How does a nanobody grip a surface crowded with negative charge? The site on this target, a DUF7662 domain-containing protein, is largely helical and mixes carboxylates with a few uncharged side chains. Burying a carboxylate strips it of water, so a binder must repay that cost with hydrogen bonds or salt bridges while also fitting the nonpolar surface nearby.

Target sequence: MTNYDALRDYLKAHKQAEFVLSFDQIEEIIDAALPRAAHRASWWETLRSPQEKMPQREACIEAGFIATRQPDGKSVKFKKAPRDRRRPRDDEDLEI

Starting nanobody: EVQLVESGGGLVQPGGSLRLSCAASGSTFEALKQAWYRQAPGKGRELVAGIIVGGGELYADSVKGRFTISRDNAKNTLYLQMNSLRPEDTAVYYCAFRVRDSETGERTWYWGQGTLVTVSS

Predicted structure:
């Protein structure tokens, strides 16, 4: 079982409010290969698929970050969300 | 190829400090991960601390606030400063680098031989 708690803890400790990690960097953080599904933007994005409770999304939510898969298909942007707003709910979702 | 040589282990009393060093040689300076792992008798190997290229530092919860990982790029040396040592920190400490092989593109682990740290009265 892949340990995304390491990603959560890494993000909680990260000092920059906005940064990009490559898939290689994320795999080194979690000590595991990312699944093929990680190449899809929807796998990372908490704003688009709230009905799917996935460990990588929970790690980002718990750390207070929004994750956006980058157009290069090989990296993810992490941006610290304001904690008092902007958390999406089911009413914004589309099925993927 | 990468060669890693650890030093700085030894016997220390609880509450004491040690600094481990890992001298790296070969064409490895841009390792994806530079880390310390440890293995206590009868236990599995565990991550202690690491530096992710472009990504900052990782720490195991058990050492957070007590241990500090750092790197001297000029000396190609990775350090682990260990403070407030406890008997539970007794282990063989290994330096490990994860490097992308320039010919195959595959990520490869290189390990040092280990340095023993014993924390005991």
């Amino acid at each position: 079982m892949t340990n995304y708690d390491a990603l959560r803890d890494y993000l909680k400790a990260h000092k920059q409010a906005e940064f990009v990690l490559s898939f290689d960097q994320i795999e080194e953080i979690i000590d595991a290969a990312l699944p093929r599904a990680a190449h899809r933007a929807s796998w990372w994005e908490t704003l688009r698929s709230p009905q799917e409770k996935m460990p990588q999304r929970e790690a980002c939510i718990e750390a207070g970050f929004i994750a956006t898969r980058q157009p290069d298909g090989k990296s993810v942007k992490f941006k610290k969300a304001p904690r008092d707003r902007r958390r999406p709910r089911d009413d914004e979702d589309l099925e993927i | 190829e990468v060669q890693l040589v650890e030093s700085g282990g030894g016997l220390v009393q609880p509450g004491g400090s040690l600094r481990l060093s890992c001298a790296a040689s070969g064409s490895t300076f841009e390792a994806l991960k530079q880390a310390w792992y440890r293995q206590a008798p009868g236990k599995g190997r565990e991550l202690v601390a690491g530096i992710i290229v472009g990504g900052g530092e990782l720490y195991a919860d058990s050492v957070k606030g007590r241990f500090t990982i750092s790197r001297d790029n000029a000396k190609n040396t990775l350090y682990l400063q260990m403070n407030s040592l406890r008997p539970e920190d007794t282990a063989v400490y290994y330096c490990a680098f994860r490097v992308r092989d320039s010919e195959t593109g595959e990520r490869t682990w290189y390990w040092g031989q280990g340095t023993l740290v014993t924390v005991s009265s």

Nothing here rests on a binding measurement: all structures and effects are predicted. Numbering is sequential along each chain and follows no antibody scheme. Every replacement is made in the binder and compared with the parent, the best design up to that point.

## Design 1: position 98

Problem. What does p.Arg98His in CDR3 do to the starting nanobody?

Solution. Predicted affinity increases greatly. Arg98 forms a salt bridge with target Glu28 and packs against it; His98 keeps the packing and makes a hydrogen bond instead. Binder Val53 also gains contact with target Gln25. A compact ring may fit beside this carboxylate better than a long, charged chain. This design becomes the parent.

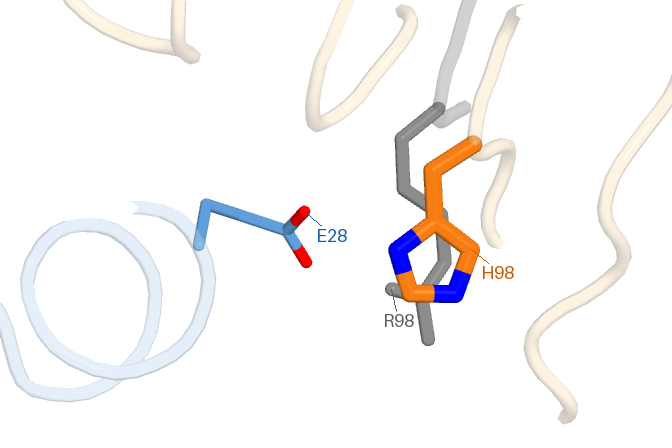
p.Arg98His beside target Glu28, with the old side chain gray, the new one orange and target residues blue. Dashes in these pictures mark polar contacts in a single prediction; only those that persist from model to model count as bonds in the text.

## Design 2: positions 32 and 109

Problem. How does p.Leu32Ile in CDR1 fare together with p.Trp109Tyr in CDR3?

Solution. The pair is far inferior by the score. In the parent, Leu32 rests against target Glu28 and Trp109 grazes target Asp31. The variant yields no reliable binding geometry, so neither change can be singled out. Both are dropped.

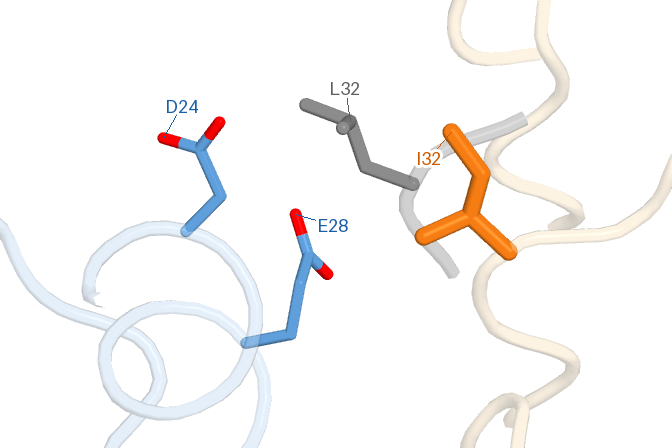
p.Leu32Ile with target Asp24 and Glu28.

## Design 3: positions 57 and 98

Problem. What follows from p.Glu57Ser in CDR2 combined with p.His98Met in CDR3?

Solution. Predicted affinity decreases sharply, and the complex cannot be modelled with confidence. Glu57 only brushes target Tyr10, whereas His98 hydrogen-bonds to target Glu28. Methionine's side chain cannot donate that bond, a plausible cause, though Ser57 may contribute. The parent stands.

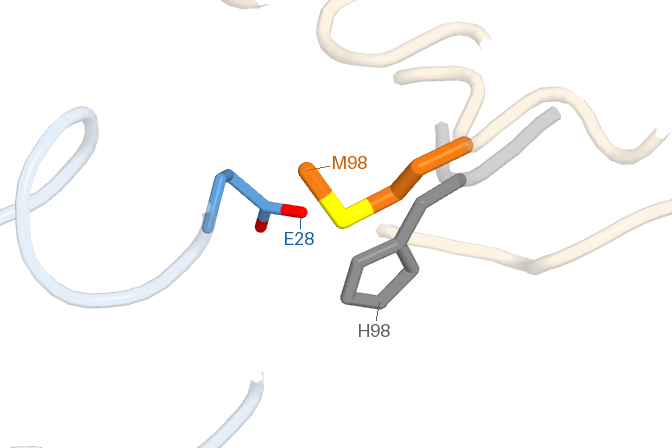
p.His98Met near target Glu28, with the variant overlaid on the earlier pose.

## Design 4: position 31

Problem. What is the effect of p.Ala31Leu in CDR1?

Solution. By the score, the design is much inferior and is discarded. Ala31 has no lasting contact with the target, and the variant has no dependable pose. The contacts offer no explanation.

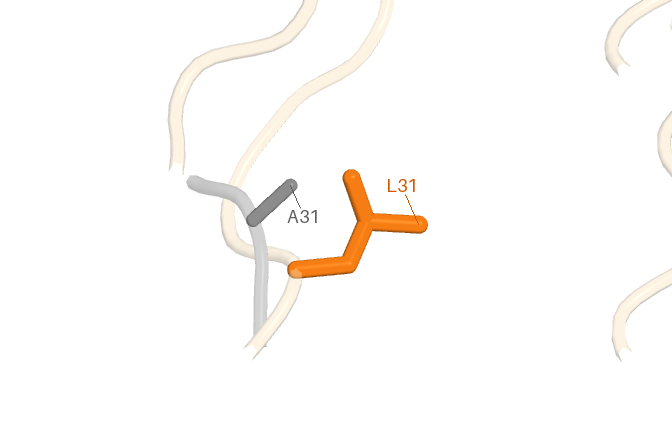
p.Ala31Leu overlaid on the earlier pose, with no target residue close enough to draw.

## Design 5: positions 58 and 109

Problem. How do p.Leu58Ile in CDR2 and p.Trp109Leu in CDR3 perform together?

Solution. A large decrease in predicted affinity results. The parent's Leu58 lies on target Tyr10 and Ile29, while Trp109 hardly reaches target Asp31. Both replacements remain hydrophobic, but the variant's placement is too uncertain to show what goes amiss. Neither is kept.

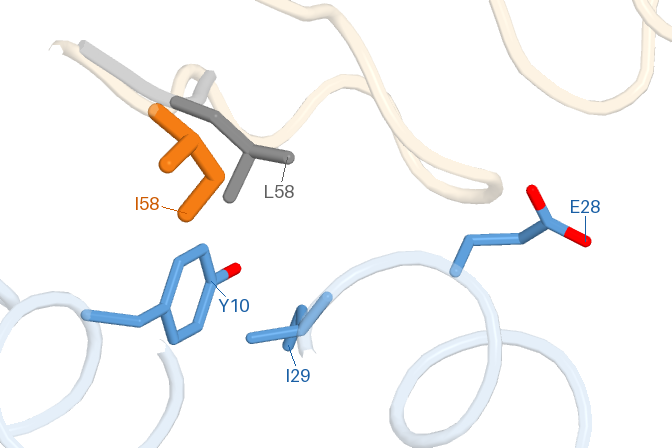
p.Leu58Ile overlaid on the earlier pose, near target Tyr10, Glu28 and Ile29.

## Design 6: positions 33 and 107

Problem. What happens with p.Lys33Met in CDR1 and p.Arg107Lys in CDR3?

Solution. This design is far inferior by the score and has no trustworthy pose. Lys33 packs on target Glu28, hydrogen-bonds to its backbone and pairs with target Asp31. Arg107 forms salt bridges with target Asp24, Glu27 and Glu28. One replacement removes a charge and the other preserves it, but their effects cannot be separated. The parent is unchanged.

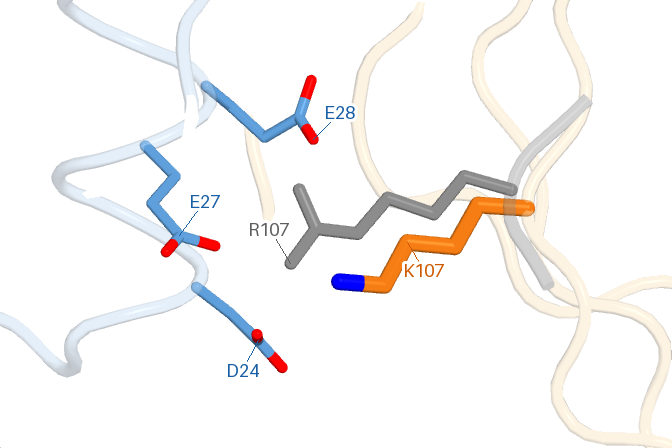
p.Arg107Lys overlaid on the earlier pose, near target Asp24, Glu27 and Glu28.

## Design 7: position 55

Problem. What does p.Gly55Ala, which adds a methyl group in CDR2, do?

Solution. Predicted affinity increases. Gly55 makes no steady contact in the parent, but Ala55 packs on target Gln25 and forms a backbone hydrogen bond with target Tyr10. Binder Gly54 gains a backbone hydrogen bond to target Gln25, although binder Val53 stops packing there, and framework Tyr37 now packs against target Asp31. The methyl probably fills a small gap and steadies the loop. This is the new parent.

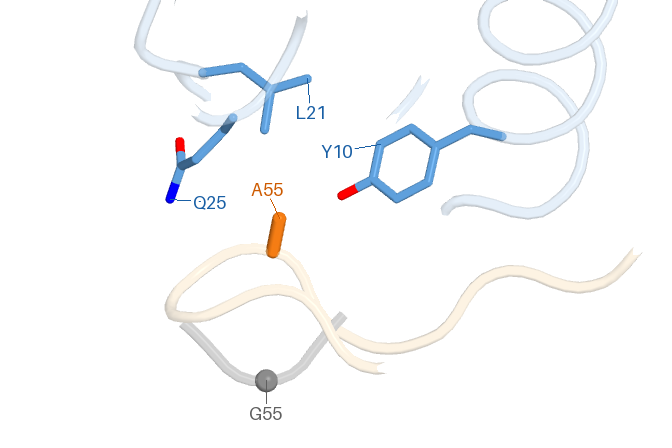
p.Gly55Ala near target Tyr10, Leu21 and Gln25, with the old binder overlaid on the new pose.

## Design 8: positions 54 and 107

Problem. How does p.Gly54Ala in CDR2 fare with p.Arg107Ile in CDR3?

Solution. Predicted affinity decreases steeply, with no convincing pose. Isoleucine cannot reproduce the salt bridges from Arg107 to target Glu27 and Glu28. Alanine might also disturb the backbone shape that lets Gly54 bond to target Gln25. Either could be responsible, and both are dropped.

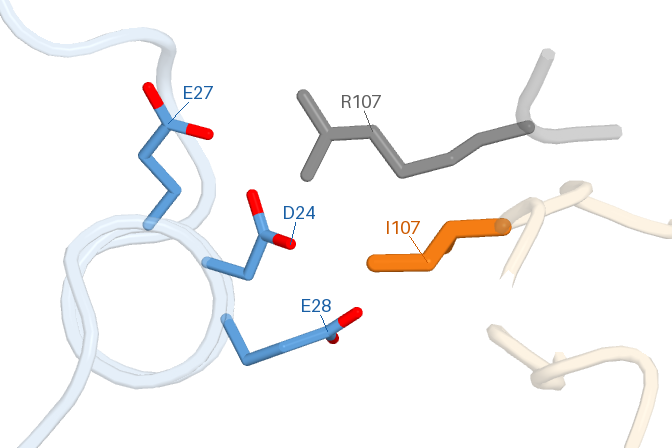
p.Arg107Ile with target Asp24, Glu27 and Glu28.

## Design 9: positions 52 and 107

Problem. What results from p.Ile52Leu in CDR2 plus p.Arg107Tyr in CDR3?

Solution. The score marks the pair as greatly inferior, and the binder's position is unresolved. Ile52 nestles against target Gln25, Glu28 and Ile29, and leucine branches differently. Tyrosine, meanwhile, lacks the charge with which Arg107 engages target Glu27 and Glu28. The loss cannot be apportioned, and the parent stays.

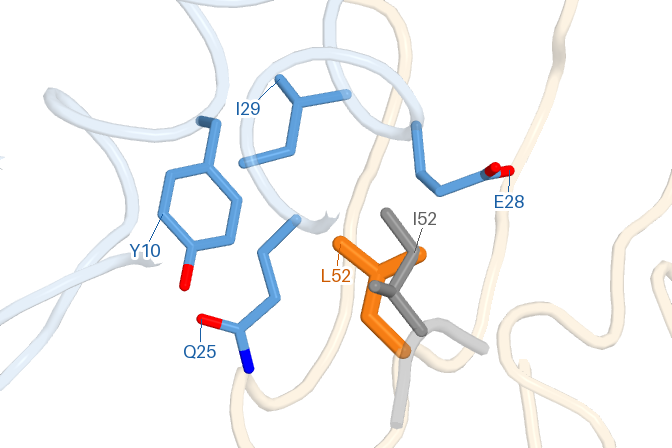
p.Ile52Leu among target Tyr10, Gln25, Glu28 and Ile29.

## Design 10: position 52

Problem. What does p.Ile52Thr in CDR2 do on its own?

Solution. It causes a large decrease in predicted affinity and is rejected. No reliable pose emerges. Threonine keeps isoleucine's branching but is smaller and polar, which suggests that packing against target Gln25, Glu28 and Ile29 depends on a well-fitted hydrophobic side chain.

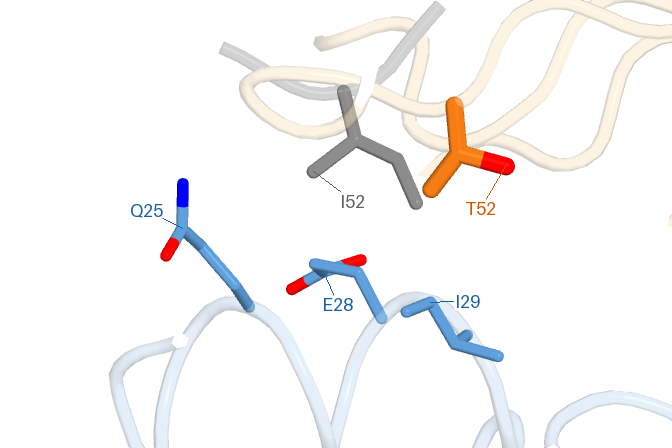
p.Ile52Thr with target Gln25, Glu28 and Ile29.

## Design 11: positions 55 and 98

Problem. How do p.Ala55Val in CDR2 and p.His98Asn in CDR3 compare with the parent?

Solution. They are far inferior by the score. Val55 packs on target Tyr10, Gln25 and Ile29 but loses alanine's backbone bond to Tyr10. Asn98 still hydrogen-bonds to target Glu28, without histidine's packing. Binder Ile52 and Gly54 lose their contacts with target Gln25. New contacts from binder Leu32, Lys33 and Leu47 to target Asp24, Glu28 and Asp31, respectively, do not compensate. Valine may crowd the loop, or the histidine ring may be missed. Neither replacement is retained.

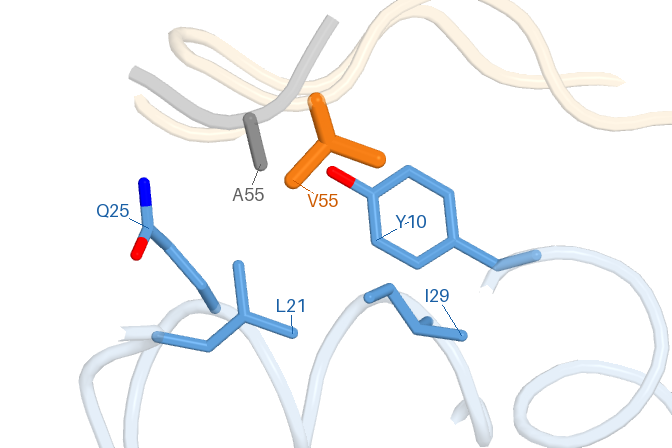
p.Ala55Val with target Tyr10, Leu21, Gln25 and Ile29.

## Design 12: positions 33 and 107

Problem. What is the effect of p.Lys33Leu in CDR1 with p.Arg107Lys in CDR3?

Solution. Predicted affinity is essentially unchanged. Leu33 retains the packing on target Glu28 but none of lysine's polar bonds, and binder Tyr37 lets go of target Asp31. Lys107 keeps arginine's salt bridges to target Glu27 and Glu28 and adds one to Asp24. Gains and losses may cancel, and the parent is kept.

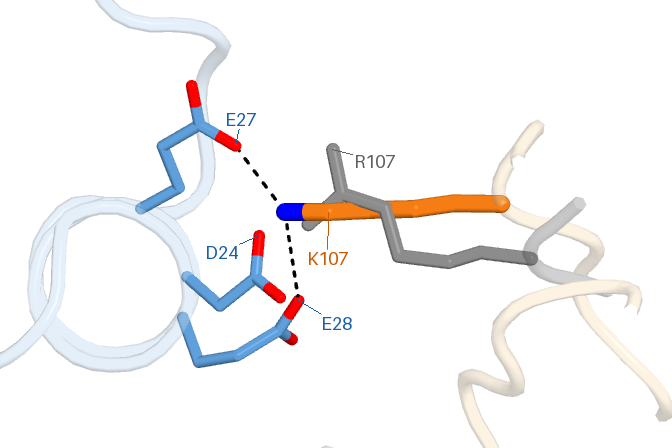
p.Arg107Lys with target Asp24, Glu27 and Glu28.

## Design 13: position 32

Problem. What happens when p.Leu32Arg puts a positive charge in CDR1?

Solution. Predicted affinity decreases. Arg32 packs on target Glu28 as leucine does and adds a salt bridge, but binder Arg107 loses its own bridge to that residue. The two arginines appear to compete for one carboxylate. Leu32 stays.

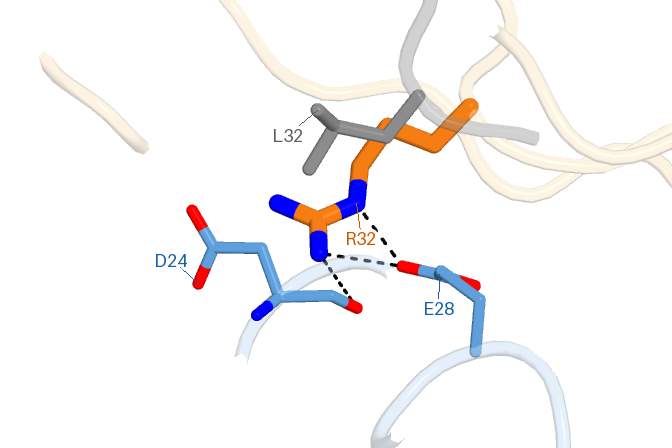
p.Leu32Arg beside target Asp24 and Glu28.

## Design 14: positions 58 and 107

Problem. How does p.Leu58Ile in CDR2 fare alongside p.Arg107Lys in CDR3?

Solution. The combination is superior by the score and becomes the parent. Where Leu58 leans on target Ile29, Ile58 leans on target Tyr10. Lys107 reaches target Asp24 as well as Glu27 and Glu28, and binder Lys33 gains a salt bridge to Glu28. Lysine's compact charged tip may sit well among these acids, but neither replacement is tested alone, so the credit belongs to the pair.

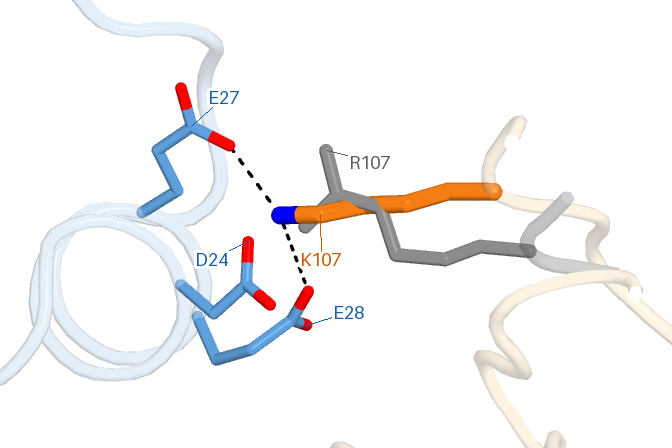
p.Arg107Lys among target Asp24, Glu27 and Glu28.

## Design 15: position 30

Problem. What does removing a negative charge from CDR1 with p.Glu30Gly do?

Solution. The score rates it level with the parent. Neither Glu30 nor Gly30 touches the target consistently, so there is probably little repulsion to relieve. Glu30 remains.

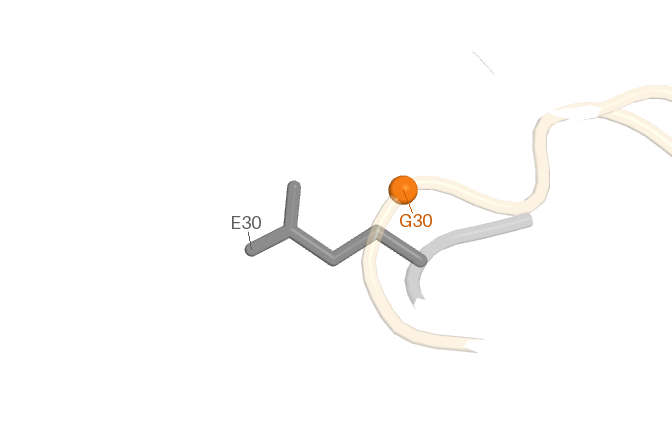
p.Glu30Gly, with no target residue near enough to draw.

## Design 16: position 33

Problem. How does the charge-preserving p.Lys33Arg in CDR1 perform?

Solution. Predicted affinity decreases greatly, and Lys33 is retained. Arg33 keeps lysine's contacts with target Glu28 but loses the salt bridge to target Asp31, and binder Tyr37 loses its hydrogen bond and packing there too. Design 12 gives up those Asp31 contacts at no net cost, so they may not be the whole explanation. The bulky guanidinium group may also fit poorly.

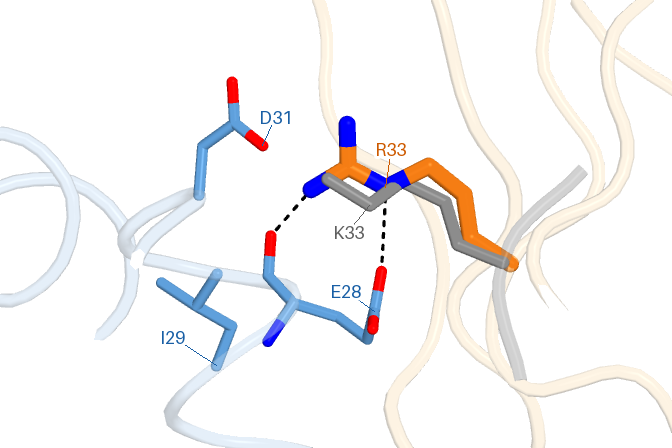
p.Lys33Arg with target Glu28, Ile29 and Asp31.

## Design 17: position 109

Problem. What follows from p.Trp109Met in CDR3?

Solution. Predicted affinity holds about steady. Trp109 just skims target Asp31, and Met109 makes no persistent contact, so the large ring seems to add little to the interface. The parent is unchanged.

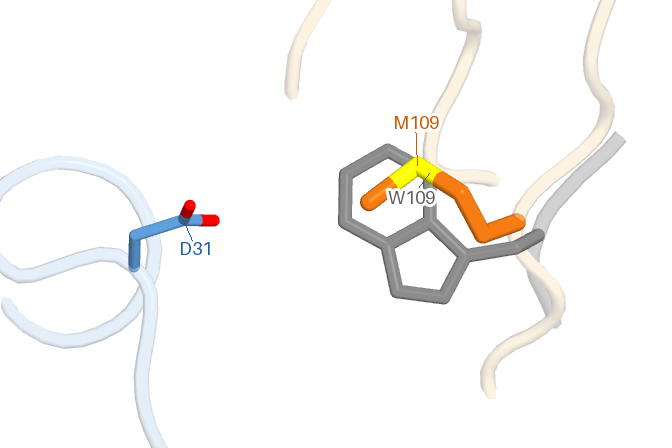
p.Trp109Met near target Asp31.

## Design 18: position 31

Problem. What does p.Ala31Leu in CDR1 do in the current parent?

Solution. It is neither superior nor inferior by the score, and is not adopted. Neither side chain holds a contact with the target, though binder Glu30 moves near the like-charged target Asp24. The contrast with design 4 suggests that a replacement's predicted effect can depend on the rest of the sequence.

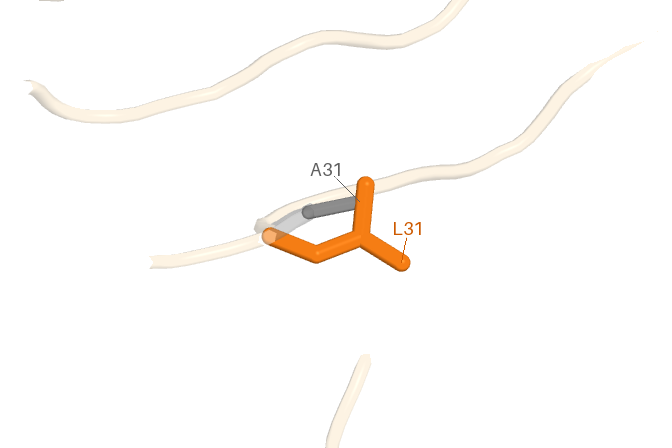
p.Ala31Leu, with no target residue within drawing range.

## Design 19: position 58

Problem. What is the effect of shortening a CDR2 side chain with p.Ile58Val?

Solution. Predicted affinity barely moves. Ile58 packs against target Tyr10, whereas Val58 only grazes it, which implies that this packing contributes little. Ile58 stays.

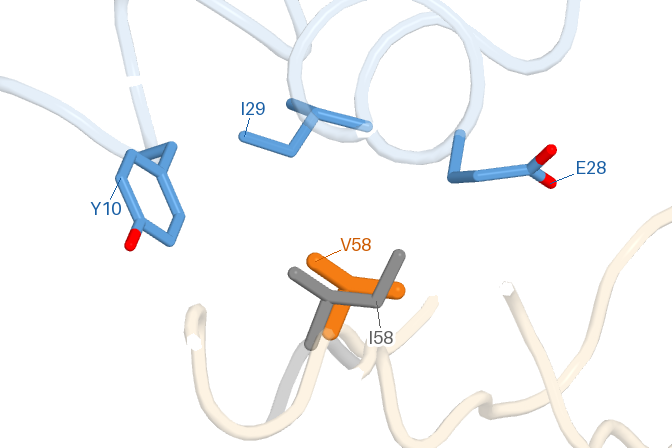
p.Ile58Val with target Tyr10, Glu28 and Ile29.

## The resulting nanobody

Design 14 is the best overall, carrying p.Gly55Ala, p.Leu58Ile, p.Arg98His and p.Arg107Lys. Its predicted affinity is far above that of the starting nanobody, although the modelled interface is only moderately confident.

Final sequence: EVQLVESGGGLVQPGGSLRLSCAASGSTFEALKQAWYRQAPGKGRELVAGIIVGAGEIYADSVKGRFTISRDNAKNTLYLQMNSLRPEDTAVYYCAFHVRDSETGEKTWYWGQGTLVTVSS

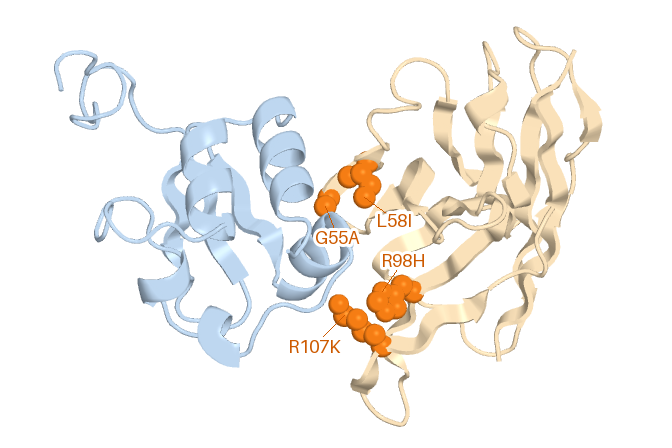
The whole final complex, with the target pale blue, the binder pale orange and side chains that differ from the start as orange spheres.

## What the target asks of a binder

The predictions favor a binder built around target Glu28, which binder Leu32, Lys33, Ile52, His98 and Lys107 all touch. Histidine suits position 98, supplying both a hydrogen bond and packing. A positive side chain at 107 reaches the row of target Asp24, Glu27 and Glu28, and binder Arg100 gives Asp24 another partner. Lysine at 33 links target Glu28 and Asp31, with binder Tyr37 also bonding to Asp31.

Against target Tyr10, Gln25 and Ile29, the predictions favor a closely fitted CDR2: hydrophobic isoleucine at 52, backbone hydrogen bonds from positions 53 to 55, and a small alanine at 55. Position 58 accepts isoleucine or valine, and in the best design positions 30, 31 and 109 tolerate the single replacements tried.

The predictions disfavor threonine at 52 and arginine at 32 or 33. Uncharged residues at 107, valine at 55, and methionine or asparagine at 98 are suspect too, though each appears only in paired replacements. Even on this acidic surface, positive charge appears to help only where the side chain fits without displacing an existing partner.